The target is ribosomal silencing factor RsfS from Bacteroidota.

Target sequence: MVKTVKDPLVSKLTKALKSKKAQNILVLDMRETGQNVCDFFIICHGTSGVQAQGIAENSIRELRKEEGFKPIQVEGLANAEWILVDYGNVVAHIFREDMREFFRLEDLWADAKITTV

Starting binder: MSEEELEEALKAIRELEEKVEKAIKDGEPKVTVSEALRVARKLPEGEFREIIEGLAALLREPITIPNLRDMLILLVIMEAFVKKELRRLRAQ

In silico complex, binder last:
């Protein structure tokens, strides 16, 4: 973590996710994966859809109120199987636990450096 | 899917990524959700096609810059799944 490029949005978003008990928070450094969509994925889960929704809603609210970060887009919030929160350079993926286990999104990029939070 | 079909899908995904990236950069939201869905339907039947079609359904809103980013994120994930399947087949 200290050895990677530190991003203030990553730091604040992971703190907000952690405060709401998001599970197994990973930061994937996507900058060398050959894509041009973002710098970082953040991947975590809640144990239920209700928890995943609460995690996402709390982190969005906290970052907006306290830090002035507004997402470009939020998808999947109502269904809460796979919630996508797009901040531009950082994209957060908040899964319901079973959907995270099914997709294994974090395993798709061998060239992404992964940090556990 | 055969290796050849996966290679064609990969090429189509990359070409569409370039279109979407350009549309985002230029501010011209004229890439359609139907093109992304067409690429998704080339994927093998099964769990990851259902995943990609489900994510693509999130792009039901009129195409705008935020929707183009959702499409780009989807395409990046689709590319990674196709690449993973190609590696699996080539290791057989």

Every structure and binding outcome here is a prediction, with no experimental measurement behind it.

The first variant pairs Glu21Ala with Ala56Ile. The binder's Glu21, on helix 1, hydrogen-bonds to target Asn36, while Ala56, on helix 3, has no lasting target contact. Prediction places the pair far above the starting design, making it the incumbent. Neither new residue holds onto the target, but binder Phe48, Ile51 and Ile52 gain contacts with target Phe103, Met99 and Trp82, respectively. Helix 3 may settle better, though neither mutation can take sole credit.

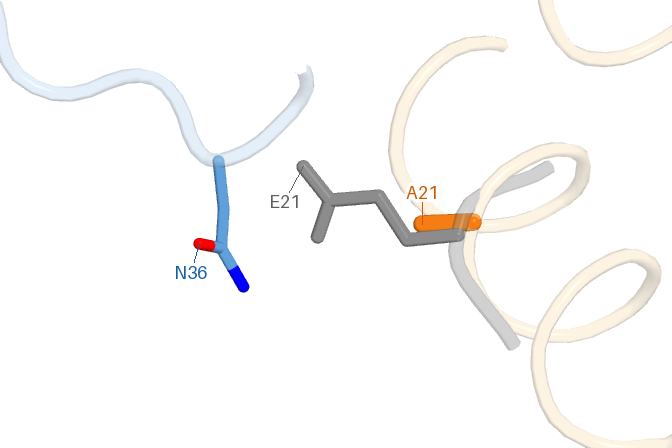
Glu21Ala beside Asn36, with the old side chain gray, the new one orange and the target blue. Dashes in these pictures mark polar contacts in a single prediction; some don't hold up in repeat predictions, and the text doesn't count them.

Asp70Ile, on helix 4, replaces an acid that touches target Gln73 and lies near the target's acidic Glu75 and Asp86. It produces tighter predicted binding and is carried forward. Isoleucine rests against Gln73 and Glu75, and relief of charge repulsion is the likely benefit.

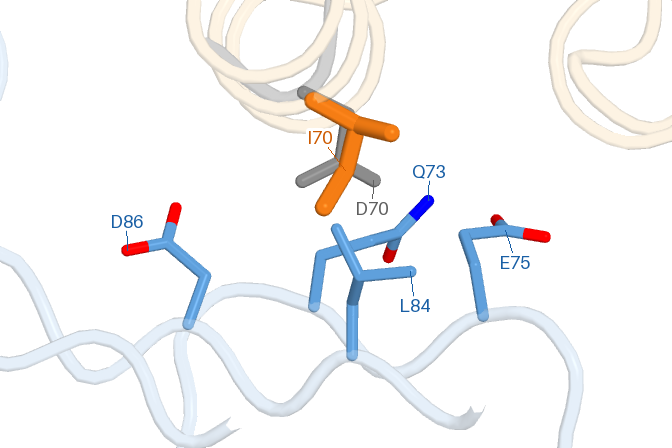
Asp70Ile among target Gln73, Glu75, Leu84 and Asp86.

Ile51Val shortens a side chain that meets target Trp82, Met99 and Phe103. The computed outcome is essentially no change, so the incumbent stays. Valine reaches the same partners, which suggests the extra carbon is dispensable.

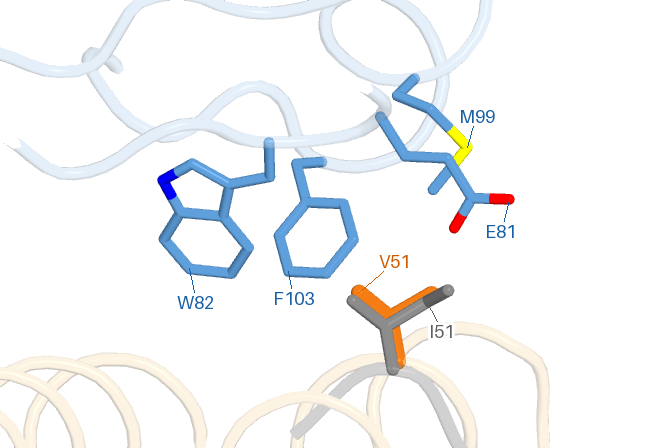
Ile51Val with target Trp82, Met99 and Phe103.

Glu47Arg and Phe81Ile alter residues that lean on target Phe102 and graze target Leu108, respectively. The variant is predicted to be about level with the incumbent and is set aside. Isoleucine meets Leu108 more fully, while arginine keeps Phe102 but approaches the target's positive Arg96. The effects may be small, or may cancel.

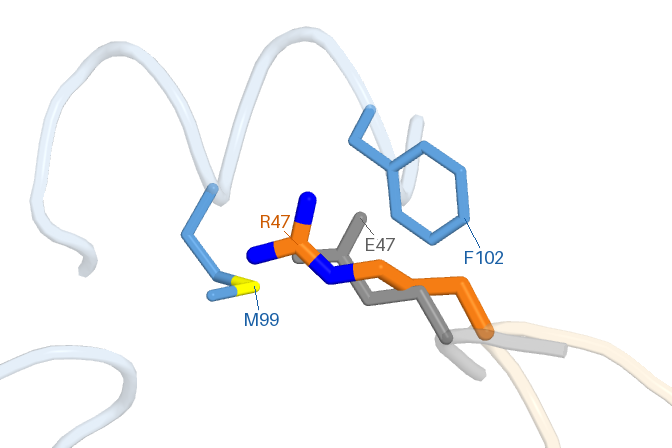
Glu47Arg near target Met99 and Phe102.

Phe48Tyr changes a ring touching target Phe103, and Ile73Thr a side chain lying against target Val37, Asp86 and Val91. Together they leave modelled binding much the same, and neither is kept. Tyrosine adds target Phe102 and threonine switches to target Phe41, perhaps offsetting the lost packing.

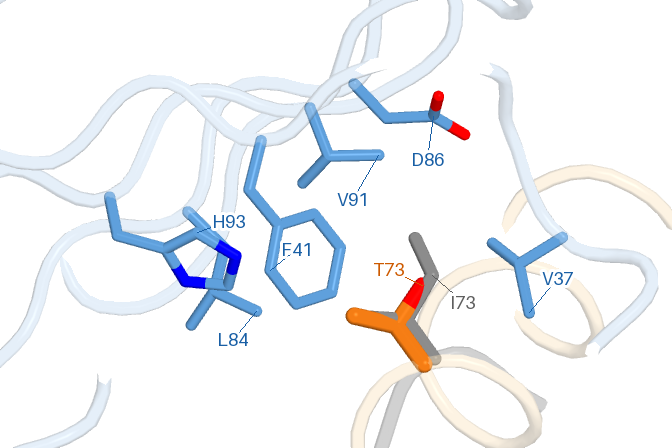
Ile73Thr with target Val37, Phe41, Asp86 and Val91.

Next, Phe48His and Ile70Asn put polar groups where the binder meets target Phe103 and target Gln73 and Glu75. Expected binding hardly moves, and the incumbent stands. Histidine touches both Phe102 and Phe103 on the target, while asparagine retains Gln73. This hints that shedding the charge at position 70 matters more than being hydrophobic.

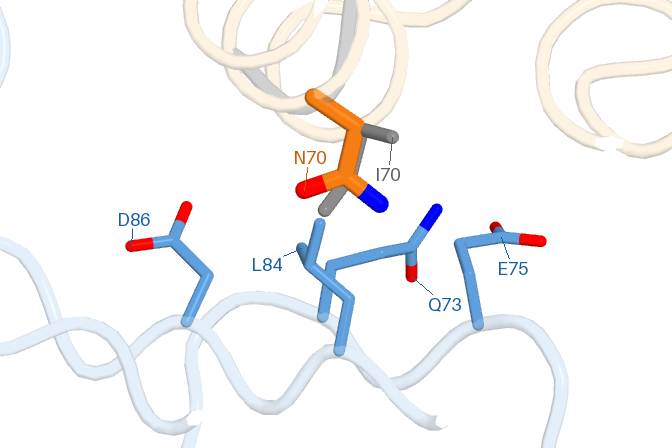
Ile70Asn beside target Gln73, Glu75 and Asp86.

Phe48Tyr and Ile51Val combine changes to neighbors of target Phe103, with Ile51 also reaching target Trp82 and Met99. Prediction puts the pair alongside the incumbent, which remains. Tyrosine picks up target Phe102 and valine keeps only Phe103, so this patch seems to allow some redistribution of packing.

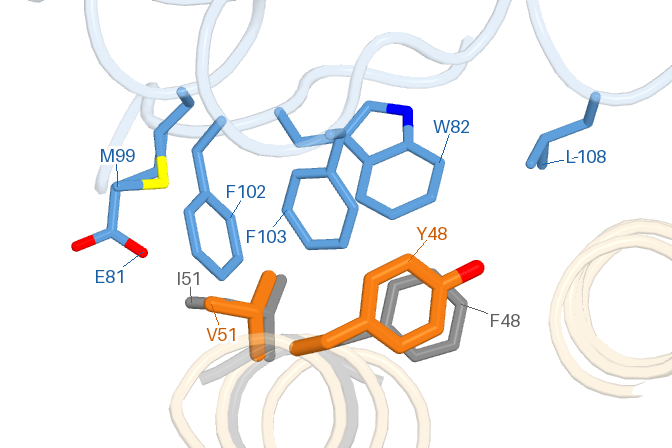
Ile51Val and Phe48Tyr facing target Trp82, Met99, Phe102 and Phe103.

Glu47Lys reverses a charge beside target Phe102, and Ile52Leu reshapes a contact with target Trp82. They yield about the same predicted binding and are left behind. Both contacts survive, and leucine adds target Phe103. The carbon stem of residue 47 probably matters more than its charge.

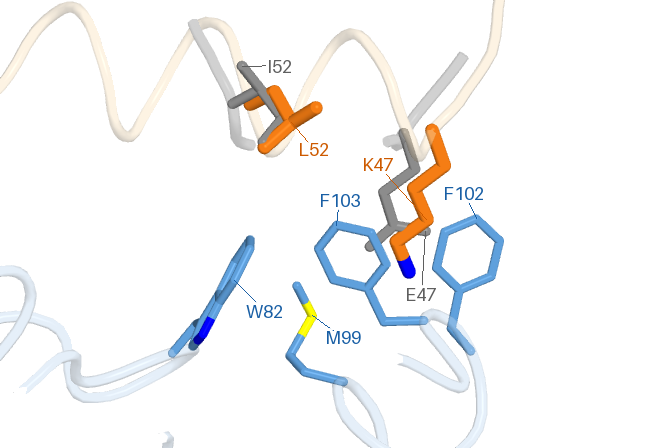
Ile52Leu and Glu47Lys with target Trp82, Phe102 and Phe103.

Glu47Gln and Phe48Tyr modify the binder's partners for target Phe102 and Phe103. The computed result is no real change, and the incumbent holds. Glutamine stays on Phe102 and tyrosine spans both rings, as might be expected of conservative swaps.

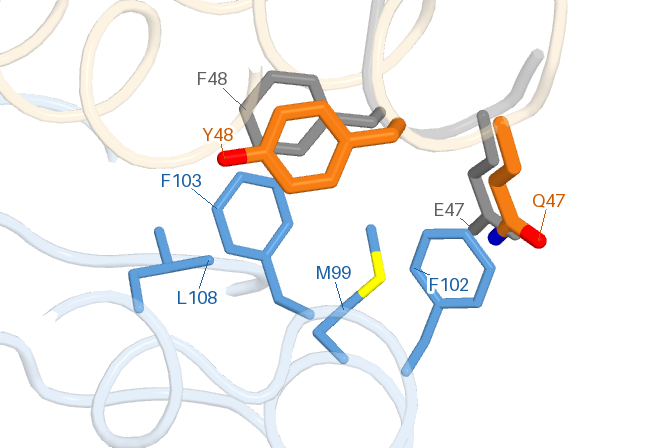
Phe48Tyr and Glu47Gln against target Phe102 and Phe103.

Ile51Trp enlarges the residue facing target Trp82, Met99 and Phe103, while Ala80Trp enlarges the one against target Leu108 and Trp109. Prediction places this variant far below the incumbent. The tryptophans keep those partners and add target Glu81 and Thr33, respectively. One or both rings may be too bulky for the helices to seat well.

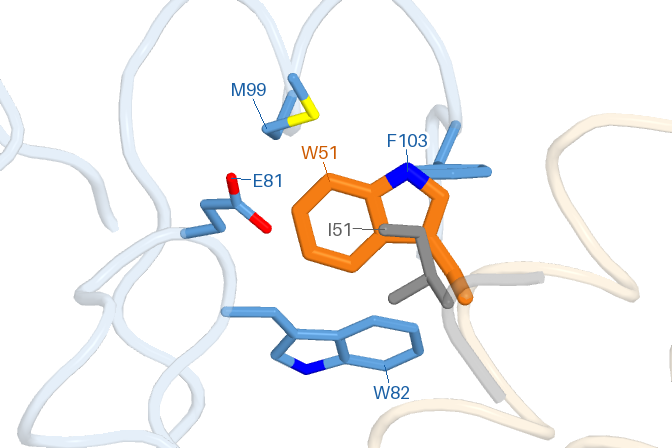
Ile51Trp among target Glu81, Trp82, Met99 and Phe103.

Ala80Asp, made alone, puts a short acid where alanine meets target Leu108 and Trp109. It produces far weaker predicted binding and is dropped. The binder shifts, aspartate keeps only Leu108, and helix 3 loses contacts with target Trp82, Phe102 and Phe103. A charge held so near the backbone probably struggles to stay hydrated against this hydrophobic surface.

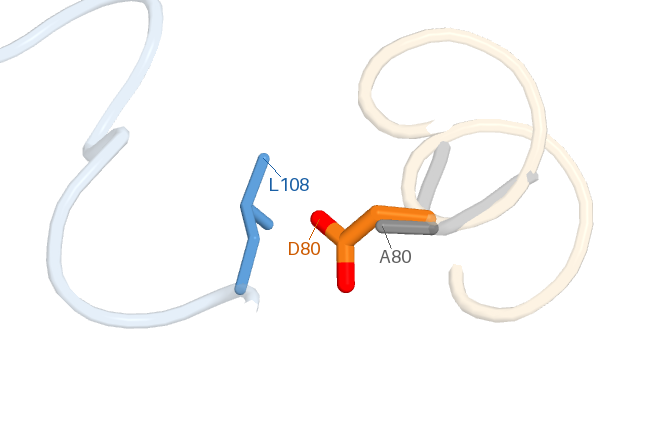
Ala80Asp near target Leu108, with the old binder laid onto the new pose.

Phe81Val removes a binder ring that only brushes target Leu108. The modelled outcome is about the same, so phenylalanine stays. Valine sits against Leu108, suggesting that this spot has no need for an aromatic group.

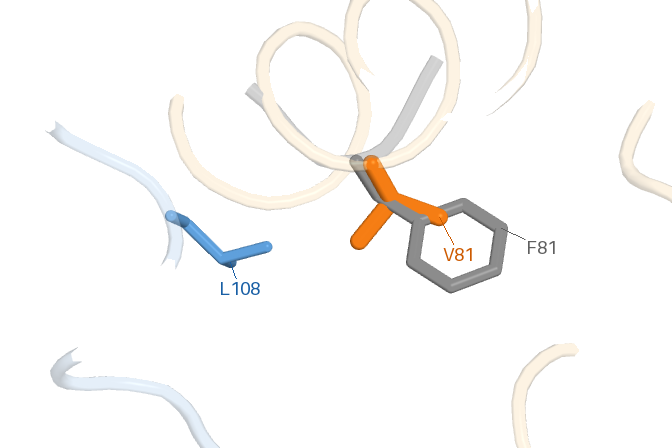
Phe81Val next to target Leu108.

Ala40Leu changes a helix 2 residue with no stable target contact, and Ile70Ala trims the side chain on target Gln73 and Glu75. The pair ranks below the incumbent in predicted binding. Leu40 makes no lasting contact either, and Ala70 scarcely reaches its neighbors. Lost packing at position 70 is plausible, but an effect of leucine on the binder's fold cannot be excluded.

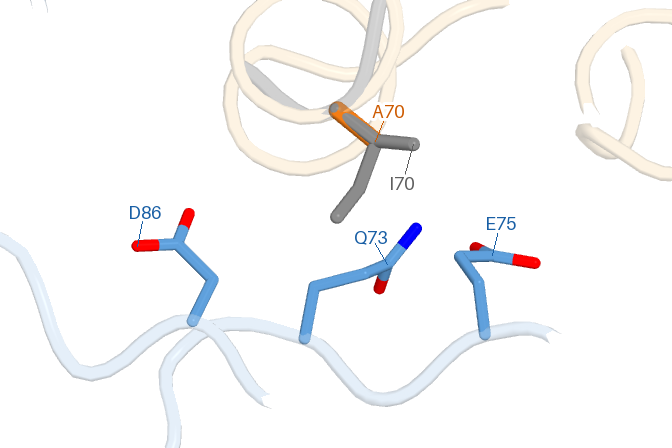
Ile70Ala with target Gln73, Glu75 and Asp86.

Ala80Glu brings a longer acid to the site against target Leu108 and Trp109. It leaves computed binding roughly unaltered and is not adopted. Unlike aspartate, glutamate preserves both contacts, perhaps because its extra carbon lets the stem pack while the charge reaches water.

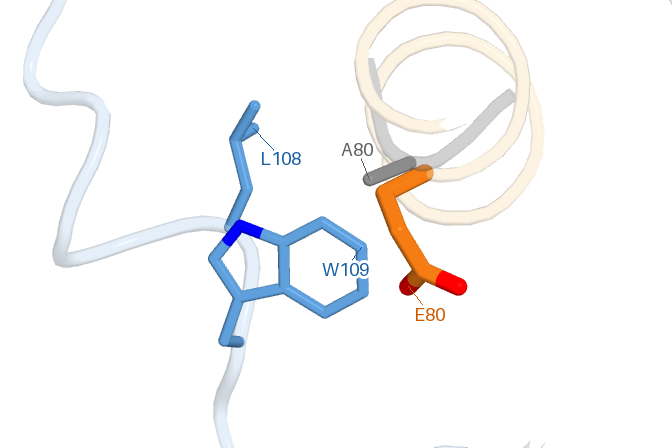
Ala80Glu beside target Leu108 and Trp109.

Glu47Phe and Phe48Tyr replace the residues resting on target Phe102 and Phe103. The predicted outcome is little change, leaving the incumbent in place. Phe47 covers target Met99 as well as Phe102, and Tyr48 retains Phe103. Extra aromatic surface apparently buys little here.

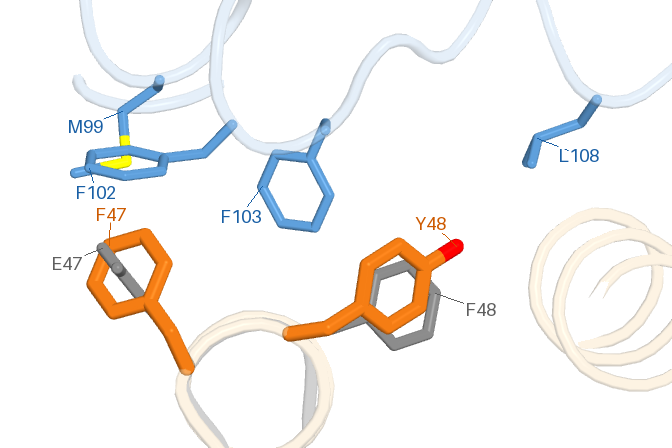
Phe48Tyr and Glu47Phe near target Met99, Phe102 and Phe103.

Ile70His and Ile73Tyr introduce rings on helix 4, where Ile70 touches target Gln73 and Glu75, and Ile73 touches target Val37, Asp86 and Val91. Prediction puts the variant far below the incumbent. Histidine meets target Glu75 and Leu84, and tyrosine hydrogen-bonds to target Asp86 and the Gly88 backbone. However, helix 3 loses contacts with target Trp82 and Leu84, so the added bulk may pry it away.

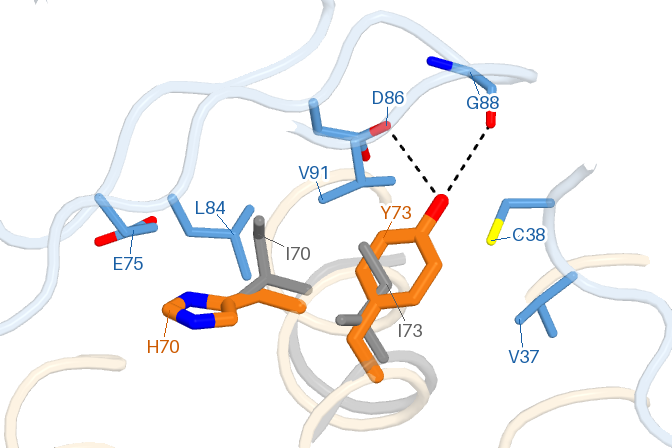
Ile73Tyr and Ile70His among target Val37, Glu75, Leu84, Asp86 and Gly88.

Pro66Ala swaps out a helix 4 proline lying against target Ile72 and Gln73. It gives similar expected binding, and proline is retained. Alanine makes the same contacts, so the ring seems unnecessary.

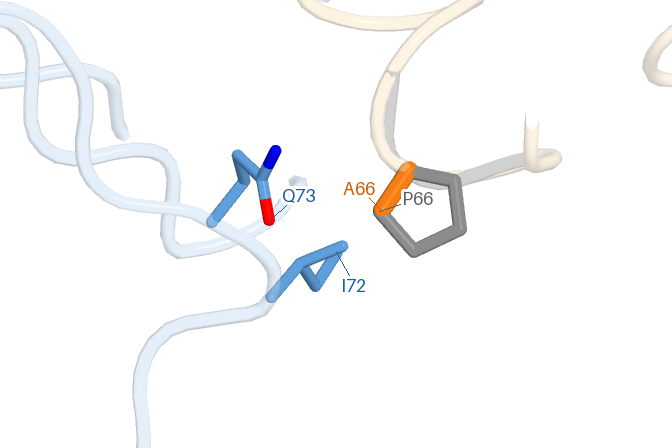
Pro66Ala with target Ile72 and Gln73.

Phe48Leu exchanges the ring on target Phe103 for a branched chain. The computed outcome is no appreciable change, and the incumbent stays. Leucine touches target Phe102 and Phe103. Binder Ile51 and Ile52 let go of target Trp82 while binder Leu74 takes it up, possibly compensating.

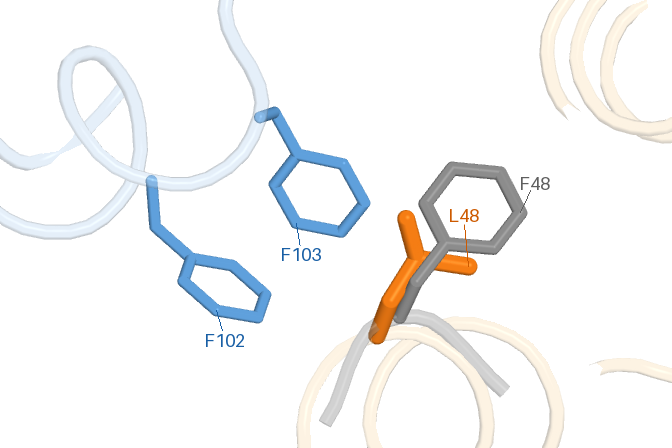
Phe48Leu against target Phe102 and Phe103.

Leu55Gln alters a helix 3 residue resting on target Trp82 and Leu84, and Asn67Lys a helix 4 residue skimming target Gln73 and Glu75. Prediction places the pair above the incumbent, and both are kept. Glutamine preserves the packing and adds a hydrogen bond to the Trp82 backbone, while lysine remains a glancing contact. Binder Leu74, Ile77 and Phe81 also gain hydrophobic contacts. The hydrogen bond is an attractive explanation, but neither mutation is tested alone.

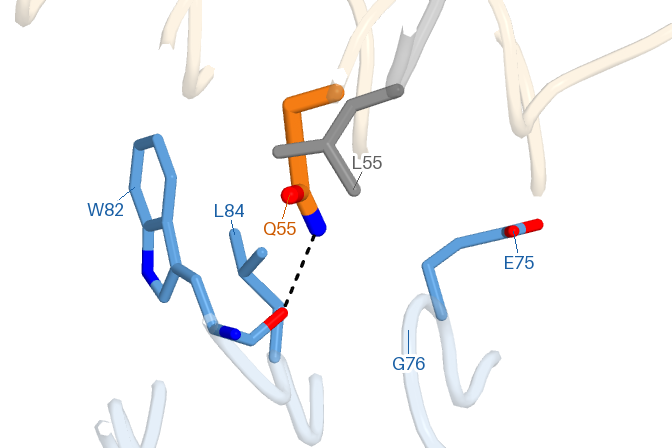
Leu55Gln with target Glu75, Gly76, Trp82 and Leu84.

The best design overall carries Glu21Ala, Leu55Gln, Ala56Ile, Asn67Lys and Asp70Ile. It ranks far above the start in predicted binding, with a confidently modelled interface.

Its sequence: MSEEELEEALKAIRELEEKVAKAIKDGEPKVTVSEALRVARKLPEGEFREIIEGQIALLREPITIPKLRIMLILLVIMEAFVKKELRRLRAQ

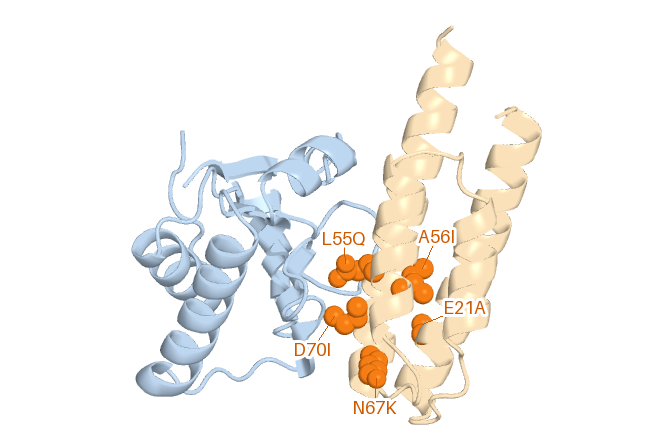
The whole complex, with the target pale blue, the binder pale orange and the mutated side chains as orange spheres.

Against RsfS, the predictions favor a largely hydrophobic face built from binder helices 3 and 4. Phe48, Ile51, Ile52, Leu74 and Ile77 cover the target's patch around Trp82 and Phe103, while Ala80 fits against target Leu108 and Trp109. Polar groups have specific partners: binder Arg69, never varied here, forms a salt bridge with target Asp86 and hydrogen-bonds to the target backbone at Val37 and Gly88, and binder Gln55 reaches the Trp82 backbone.

Position 70 appears to suit an uncharged, medium-sized side chain such as isoleucine or asparagine, and position 80 accepts alanine or glutamate. Position 47 tolerates varied chemistry, and 48, 51, 52, 66 and 81 accommodate modest changes of shape. Residues off the interface deserve attention too, given the joint gain from Ala21 and Ile56. The predictions argue against aspartate at 70 or 80 and, on the evidence of paired mutations only, against large rings at 51 and 80 or at 70 and 73, even when those rings add contacts.